Interviewer: What is the target, and where does the binder sit?

Designer: It is a tetratricopeptide repeat family protein, or possibly one domain of it, from an uncultured Gammaproteobacteria bacterium. The binder, a nanobody, sits on helices and loops that present hydrophobic side chains alongside charged ones. All structures and outcomes here are computed, with no experimental confirmation.

Interviewer: The target sequence is: MLKADKNNCRIAASLIGNFYLHGKYGVKKDVNETIYWHRKAFFENEDIDAGLDLAIFYKNLAIKNKDNALHKKSIEVYQKMPPSTIISLLLH

The starting nanobody, numbered sequentially rather than by an antibody scheme, is: EVQLVESGGGLVQPGGSLRLSCAASGVTFDDYFMGWFRQAPGKGREFVATHVMVDGDGRTNYADSVKGRFTISRDNAGNSVYLQMNSLRAEDTAVYYCLFPPPRSRGGPEEEPYWGQGTQVTVSS

This is the structural model for those sequences.
Amino acid sequence: MLKADKNNCRIAASLIGNFYLHGKYGVKKDVNETIYWHRKAFFENEDIDAGLDLAIFYKNLAIKNKDNALHKKSIEVYQKMPPSTIISLLLH
Amino acid sequence: EVQLVESGGGLVQPGGSLRLSCAASGVTFDDYFMGWFRQAPGKGREFVATHVMVDGDGRTNYADSVKGRFTISRDNAGNSVYLQMNSLRAEDTAVYYCLFPPPRSRGGPEEEPYWGQGTQVTVSS
């Protein structure tokens, strides 16, 4: 089967999350939608880059709101990453 | 490449209804984001509505000026998105454009979205 037809108009959940993160294409910036779509991308669709973005977003939000529960959520995302990803981050 | 064709515009009296469609030529959508924007003479493009569907999760978003009057939906066969416009007013007069986001750029800045050619909606007594 040709995969090109299946993927021509398909949009990734991480891209939707980025639209809400930045207020693109008519959506307003929305913290809850940003988290929702990045979580979907990482946990359901194995989008590692969305996981990195999510962890950073949780960390930045935790600092802004002085909310330790959000720090824990950032750490939980890192803990769910493949070990090879964590090693690569440490070496950079 | 995605090609977009809007249709369903026309002349209608205040309080009337129209249904716009946007067809994406040659493809079937499993997951999509699309929007409707409009442009009245002498004004910039204005957000109207967006619809996203990914893995059965959907969202709709409407401009405050159209909430409760306009409904965005999708053809279950998968090639068209609709804007049902009810209780139309003179200020709804515009060219209506369908929008799809660009493909993700490979490490570069975001590109312009794909726009259709537009369909004219005129609400006049």

Does T to F at position 50 render the binder less effective?

Designer: Yes, it is predicted to be less effective. In CDR2, T50 only grazes target Y25 and V27, and with phenylalanine no reliable pose emerges. The ring may be too bulky. The starting design remains the reference, the best so far, on which each variant is built.

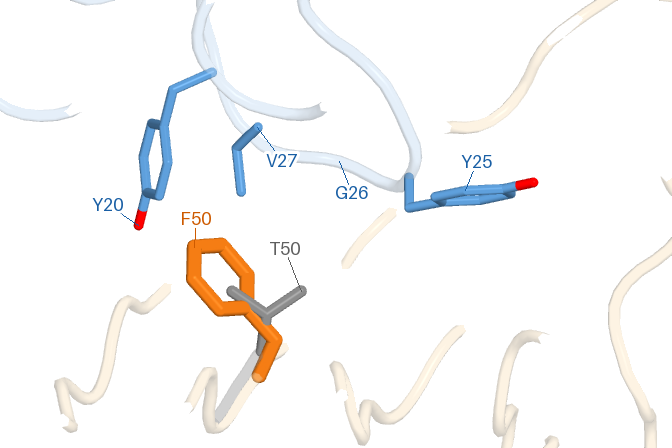
T to F at 50, overlaid on the earlier pose near target Y20, Y25, G26 and V27, with the old side chain gray, the new orange and the target blue. These views use one predicted model apiece and draw its polar contacts as dashes; the text follows the consensus of the predictions, so the two can differ.

Interviewer: Does a variant with P to I at positions 101 and 103, plus E to Y at 110, gain or lose affinity?

Designer: It gains predicted affinity and becomes the reference. Within CDR3, position 101 keeps target F19 and trades I11 for Y25. Position 103, previously without a steady partner, now rests against target A12, L15 and I16, while Y110 just brushes L15. The pose shifts: binder F33 and T50 reach target Y20, while binder V27 and D31 lose contacts around target C9 to I11. Better hydrophobic coverage probably helps, though no single substitution can take the credit.

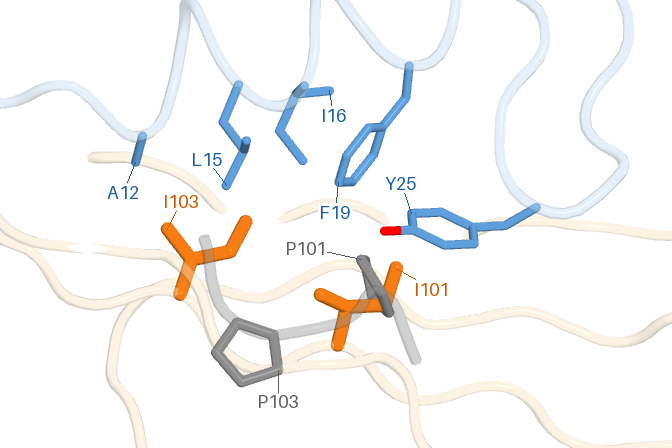
P to I at 101 and 103, overlaid on the new pose near target A12, L15, I16, F19 and Y25.

Interviewer: Will the target be bound less tightly after G to M at position 108?

Designer: No, more tightly in the prediction, so this becomes the reference. Either CDR3 residue only skims target I11, so direct contact doesn't explain the gain. Elsewhere, binder L99 meets target Y25, and binder S105 forms a backbone hydrogen bond with target I11, suggesting an indirect effect on the loop.

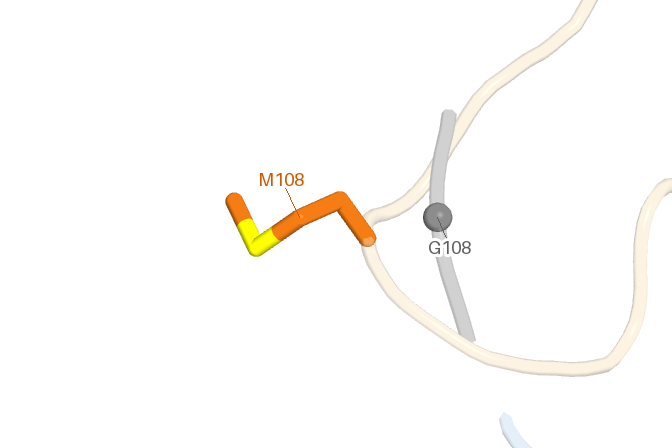
G to M at 108, with no target residue close enough to draw.

Interviewer: Do D to G at position 57, R to S at 104 and P to E at 109 weaken the interaction?

Designer: Yes, the modelled interaction weakens. In CDR2, D57 lies against target W37 and forms a salt bridge with K40; glycine does neither. In CDR3, position 109 loses its packing against target I11, and 104 its faint contacts. Binder D55 picks up a salt bridge to target K40, apparently without making up the difference.

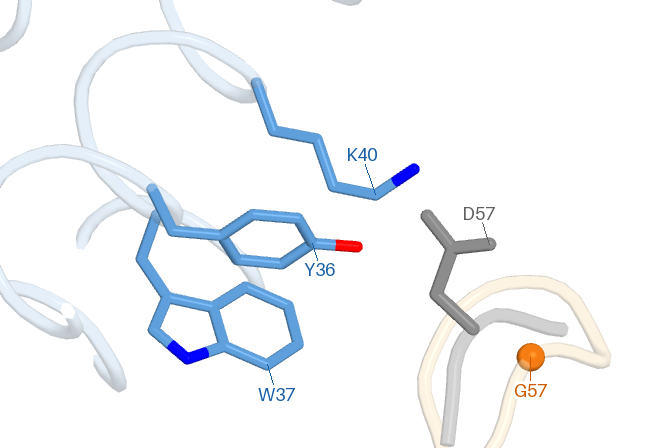
D to G at 57, near target Y36, W37 and K40.

Interviewer: Is binding diminished with V to I at position 52 and G to K at 107?

Designer: Yes, predicted binding is greatly diminished, with no dependable pose. V52 in CDR2 nestles against target I16 and W37, while G107 in CDR3 passes close to target K6, C9 and I11. Isoleucine might crowd its neighbors, or lysine might strain the loop or repel target K6.

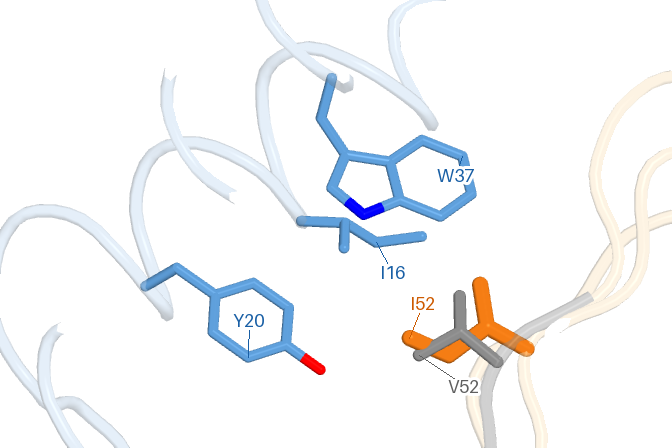
V to I at 52, near target I16, Y20 and W37.

Interviewer: Do S to G at position 105 and P to A at 113 improve or worsen binding?

Designer: They worsen predicted binding sharply, leaving the placement uncertain. In the reference, S105 touches target A12 and bonds to the I11 backbone, and P113 leans on target Y25. Both substitutions trim side chains and add backbone freedom, which could loosen CDR3.

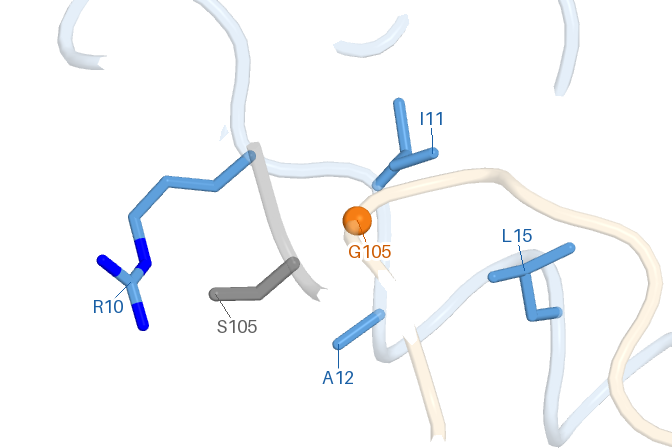
S to G at 105, overlaid on the earlier pose near target R10, I11, A12 and L15.

Interviewer: Do I to G at position 101 and S to W at 105 make the binder less effective?

Designer: Yes, far less effective by prediction, and no convincing pose appears. Glycine removes the side chain that covers target F19 and Y25, while tryptophan puts a large ring where serine fits beside target I11 and A12. Either a cavity or a clash could be responsible.

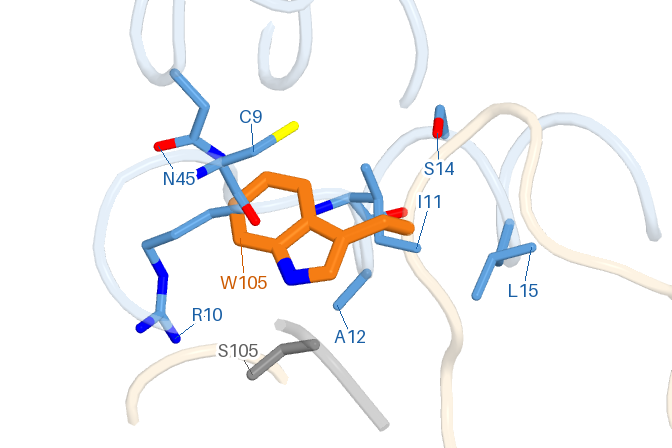
S to W at 105, overlaid on the earlier pose near target R10, I11, A12 and L15.

Interviewer: With P to V at position 102 and M back to G at 108, is affinity gained or lost?

Designer: Computed affinity is gained, making this the reference. Neither new residue holds a steady target contact. Elsewhere, binder V54, D57 and S105 gain packing against target I16, K40 and R10, respectively, while target I11 loses its contact with binder P109 and its bond to the S105 backbone. CDR3 may settle differently, and methionine appears dispensable alongside V102.

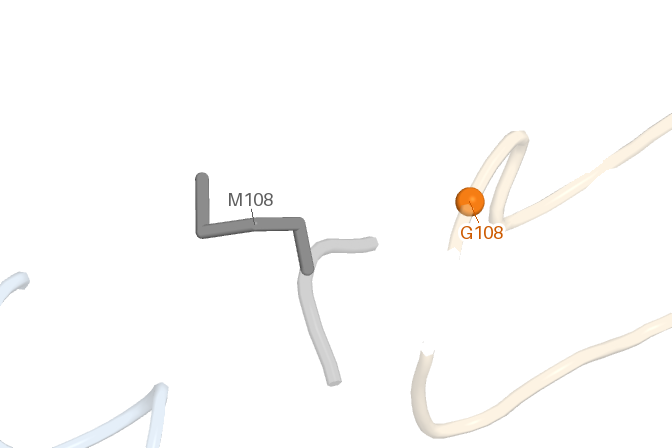
M to G at 108, overlaid on the new pose, with no target residue close enough to draw.

Interviewer: Is the target held less tightly after R to I at position 59?

Designer: Yes, much less tightly, as modelled. R59 in CDR2 lies along target Y36 and W37 and forms a salt bridge with E33. Isoleucine lacks both the reach and the charge, which probably matters: the binder adopts a different pose, with I59 against target C9.

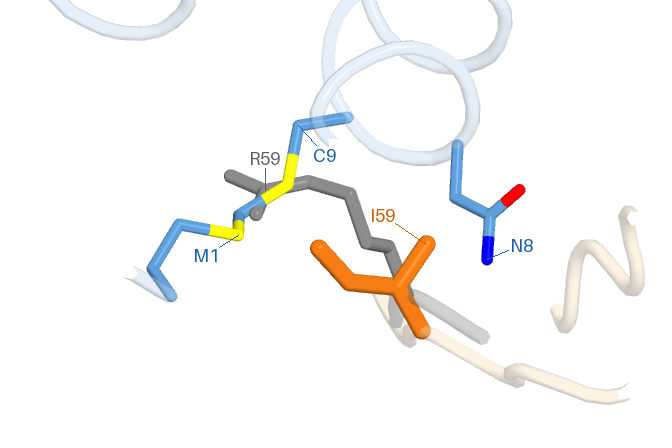
R to I at 59, overlaid on the new pose near target M1, N8 and C9.

Interviewer: Does R to V at position 104 weaken the interaction?

Designer: Yes, it is predicted to weaken. R104 only grazes target I11 and L15, and valine has no steady partner. The cost may be indirect, since binder V54 loses target I16, I103 loses target F19, and D55 loses its hydrogen bond to target N45.

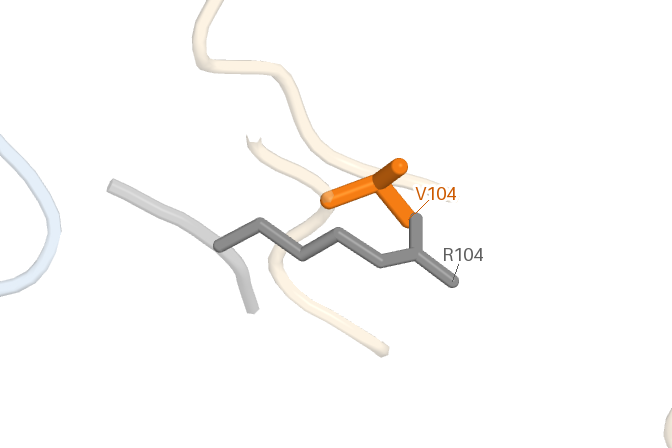
R to V at 104, with no target residue close enough to draw.

Interviewer: Is binding diminished with R to K at position 104?

Designer: Yes, diminished in the prediction. Lysine also finds no steady partner, binder V54 again loses target I16, and S105 loses contacts with target R10 and I11. Positive charge alone seems insufficient; arginine may support the loop's shape.

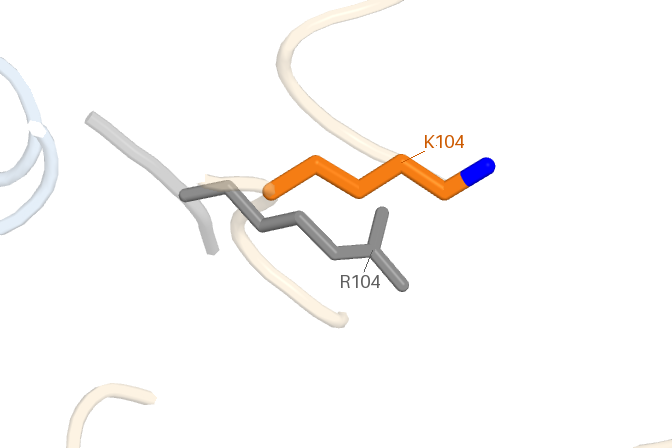
R to K at 104, overlaid on the new pose, with no target residue close enough to draw.

Interviewer: Does V to E at position 54 improve or worsen binding?

Designer: It greatly worsens expected binding. V54 in CDR2 occupies a hydrophobic patch formed by target A12, A13, I16 and W37, where burying a carboxylate would probably be costly. The pose changes, and glutamate ends up by target K6 and C9.

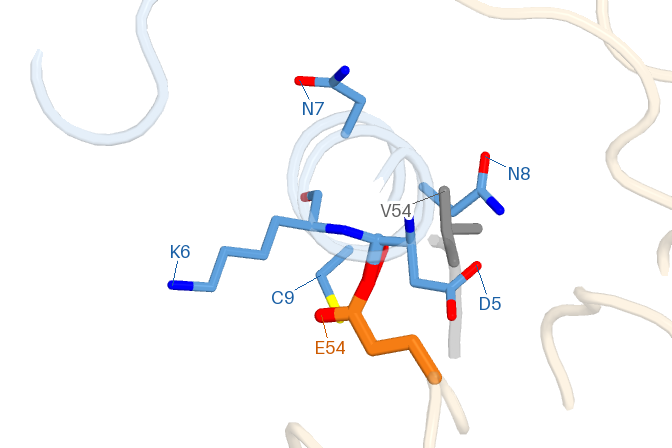
V to E at 54, overlaid on the new pose near target D5 through C9.

Interviewer: Do D to E at position 55, I to T at 101 and I to L at 103 render the binder less effective?

Designer: Yes, the prediction is far poorer, with no trustworthy pose. D55 in CDR2 pairs with target R10 and hydrogen bonds to K40 and N45, an arrangement that a longer side chain could upset. Threonine brings polarity to target F19 and Y25, and leucine changes the shape facing target A12, I16 and F19. Their effects can't be separated.

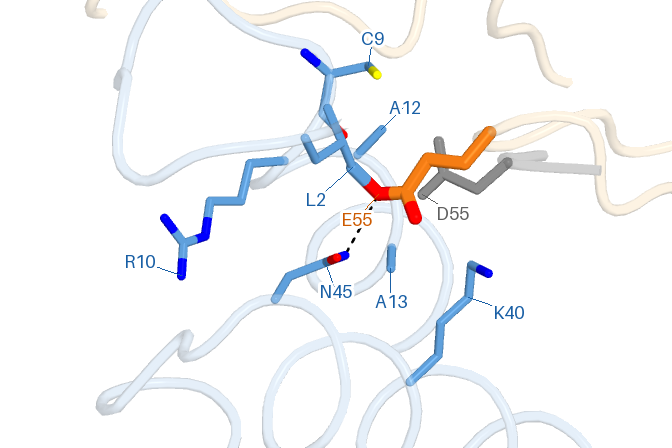
D to E at 55, near target R10, K40 and N45.

Interviewer: Does a variant with F to Q at position 33, R to F at 59 and I to Y at 103 gain or lose affinity?

Designer: It loses predicted affinity and sits differently. F33 in CDR1 covers target I16, F19, Y20 and V27, whereas glutamine meets A12. Position 59 leaves target E33, Y36 and W37 for C9, and 103 moves to target N8 and L15. Lost hydrophobic packing and the lost salt bridge may both contribute.

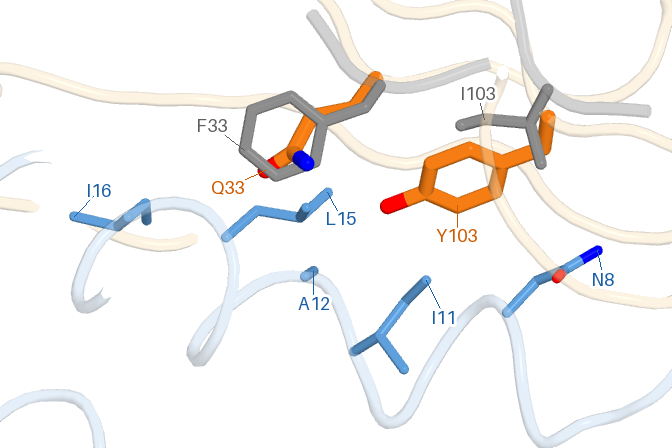
I to Y at 103 and F to Q at 33, overlaid on the new pose near target N8, A12 and L15.

Interviewer: Will the target be bound less tightly after E to M at position 111?

Designer: Yes, far less tightly, by prediction. E111 in CDR3 rests on target F19, forms a salt bridge with K24 and hydrogen bonds to Y25. Methionine keeps target F19 and adds L15, but that packing seems a poor replacement for the polar bonds.

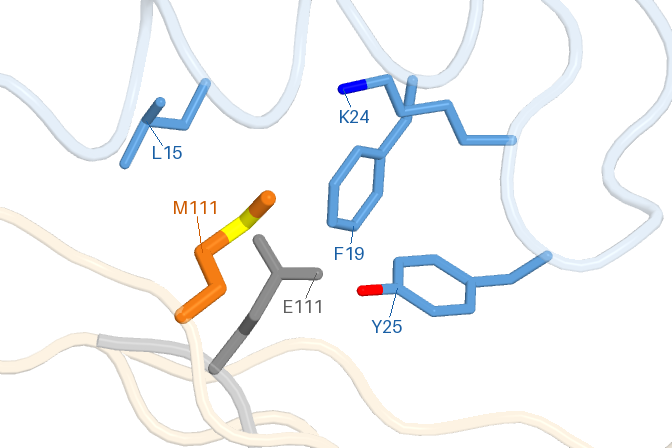
E to M at 111, near target L15, F19, K24 and Y25.

Interviewer: Does E to T at position 111 weaken the interaction?

Designer: Yes, the computed interaction weakens, though less than with methionine. Threonine keeps target F19 but likewise loses the bonds to K24 and Y25. Together, these variants suggest that the carboxylate matters here.

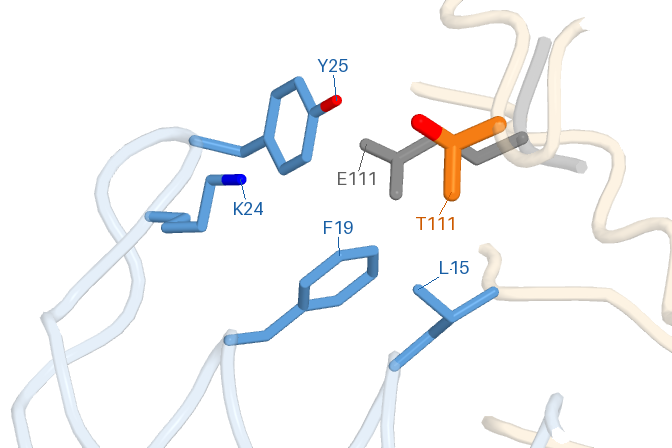
E to T at 111, near target L15, F19, K24 and Y25.

Interviewer: Which design is best overall?

Designer: The one carrying P to I at 101 and 103, P to V at 102 and E to Y at 110. Its predicted binding is far better than at the start, with moderate confidence in the interface.

Its sequence is: EVQLVESGGGLVQPGGSLRLSCAASGVTFDDYFMGWFRQAPGKGREFVATHVMVDGDGRTNYADSVKGRFTISRDNAGNSVYLQMNSLRAEDTAVYYCLFIVIRSRGGPYEEPYWGQGTQVTVSS

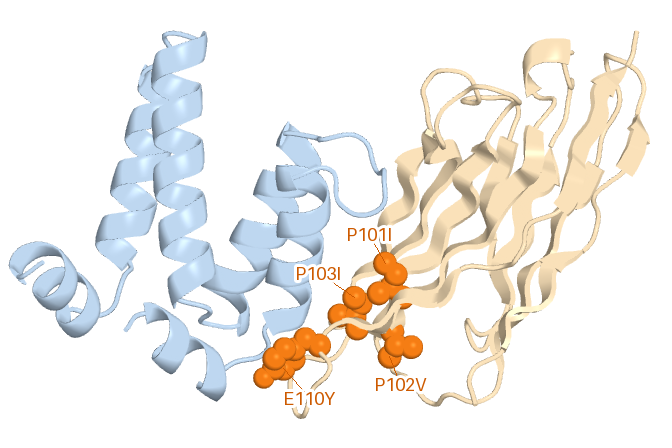
The final complex, with the target pale blue, the binder pale orange and side chains that differ from the start as orange spheres.

Interviewer: What does this target want from a binder?

Designer: The predictions favor a hydrophobic center: binder F33, V52, V54, I101 and I103 covering target A12, I16, F19, Y25 and W37. Around it they favor matched charges, with binder R59 against target E33, E111 against target K24, and D55 and D57 against target R10 and K40. Single substitutions support V54, R59 and E111; the others rest on contacts and combined changes.

They also favor keeping the binder's compact T50, which hydrogen bonds to target Y20, and R104, despite its slight contact. They disfavor an aromatic ring at 50, a negative charge at 54, and trading the salt bridges at 59 or 111 for hydrophobic side chains.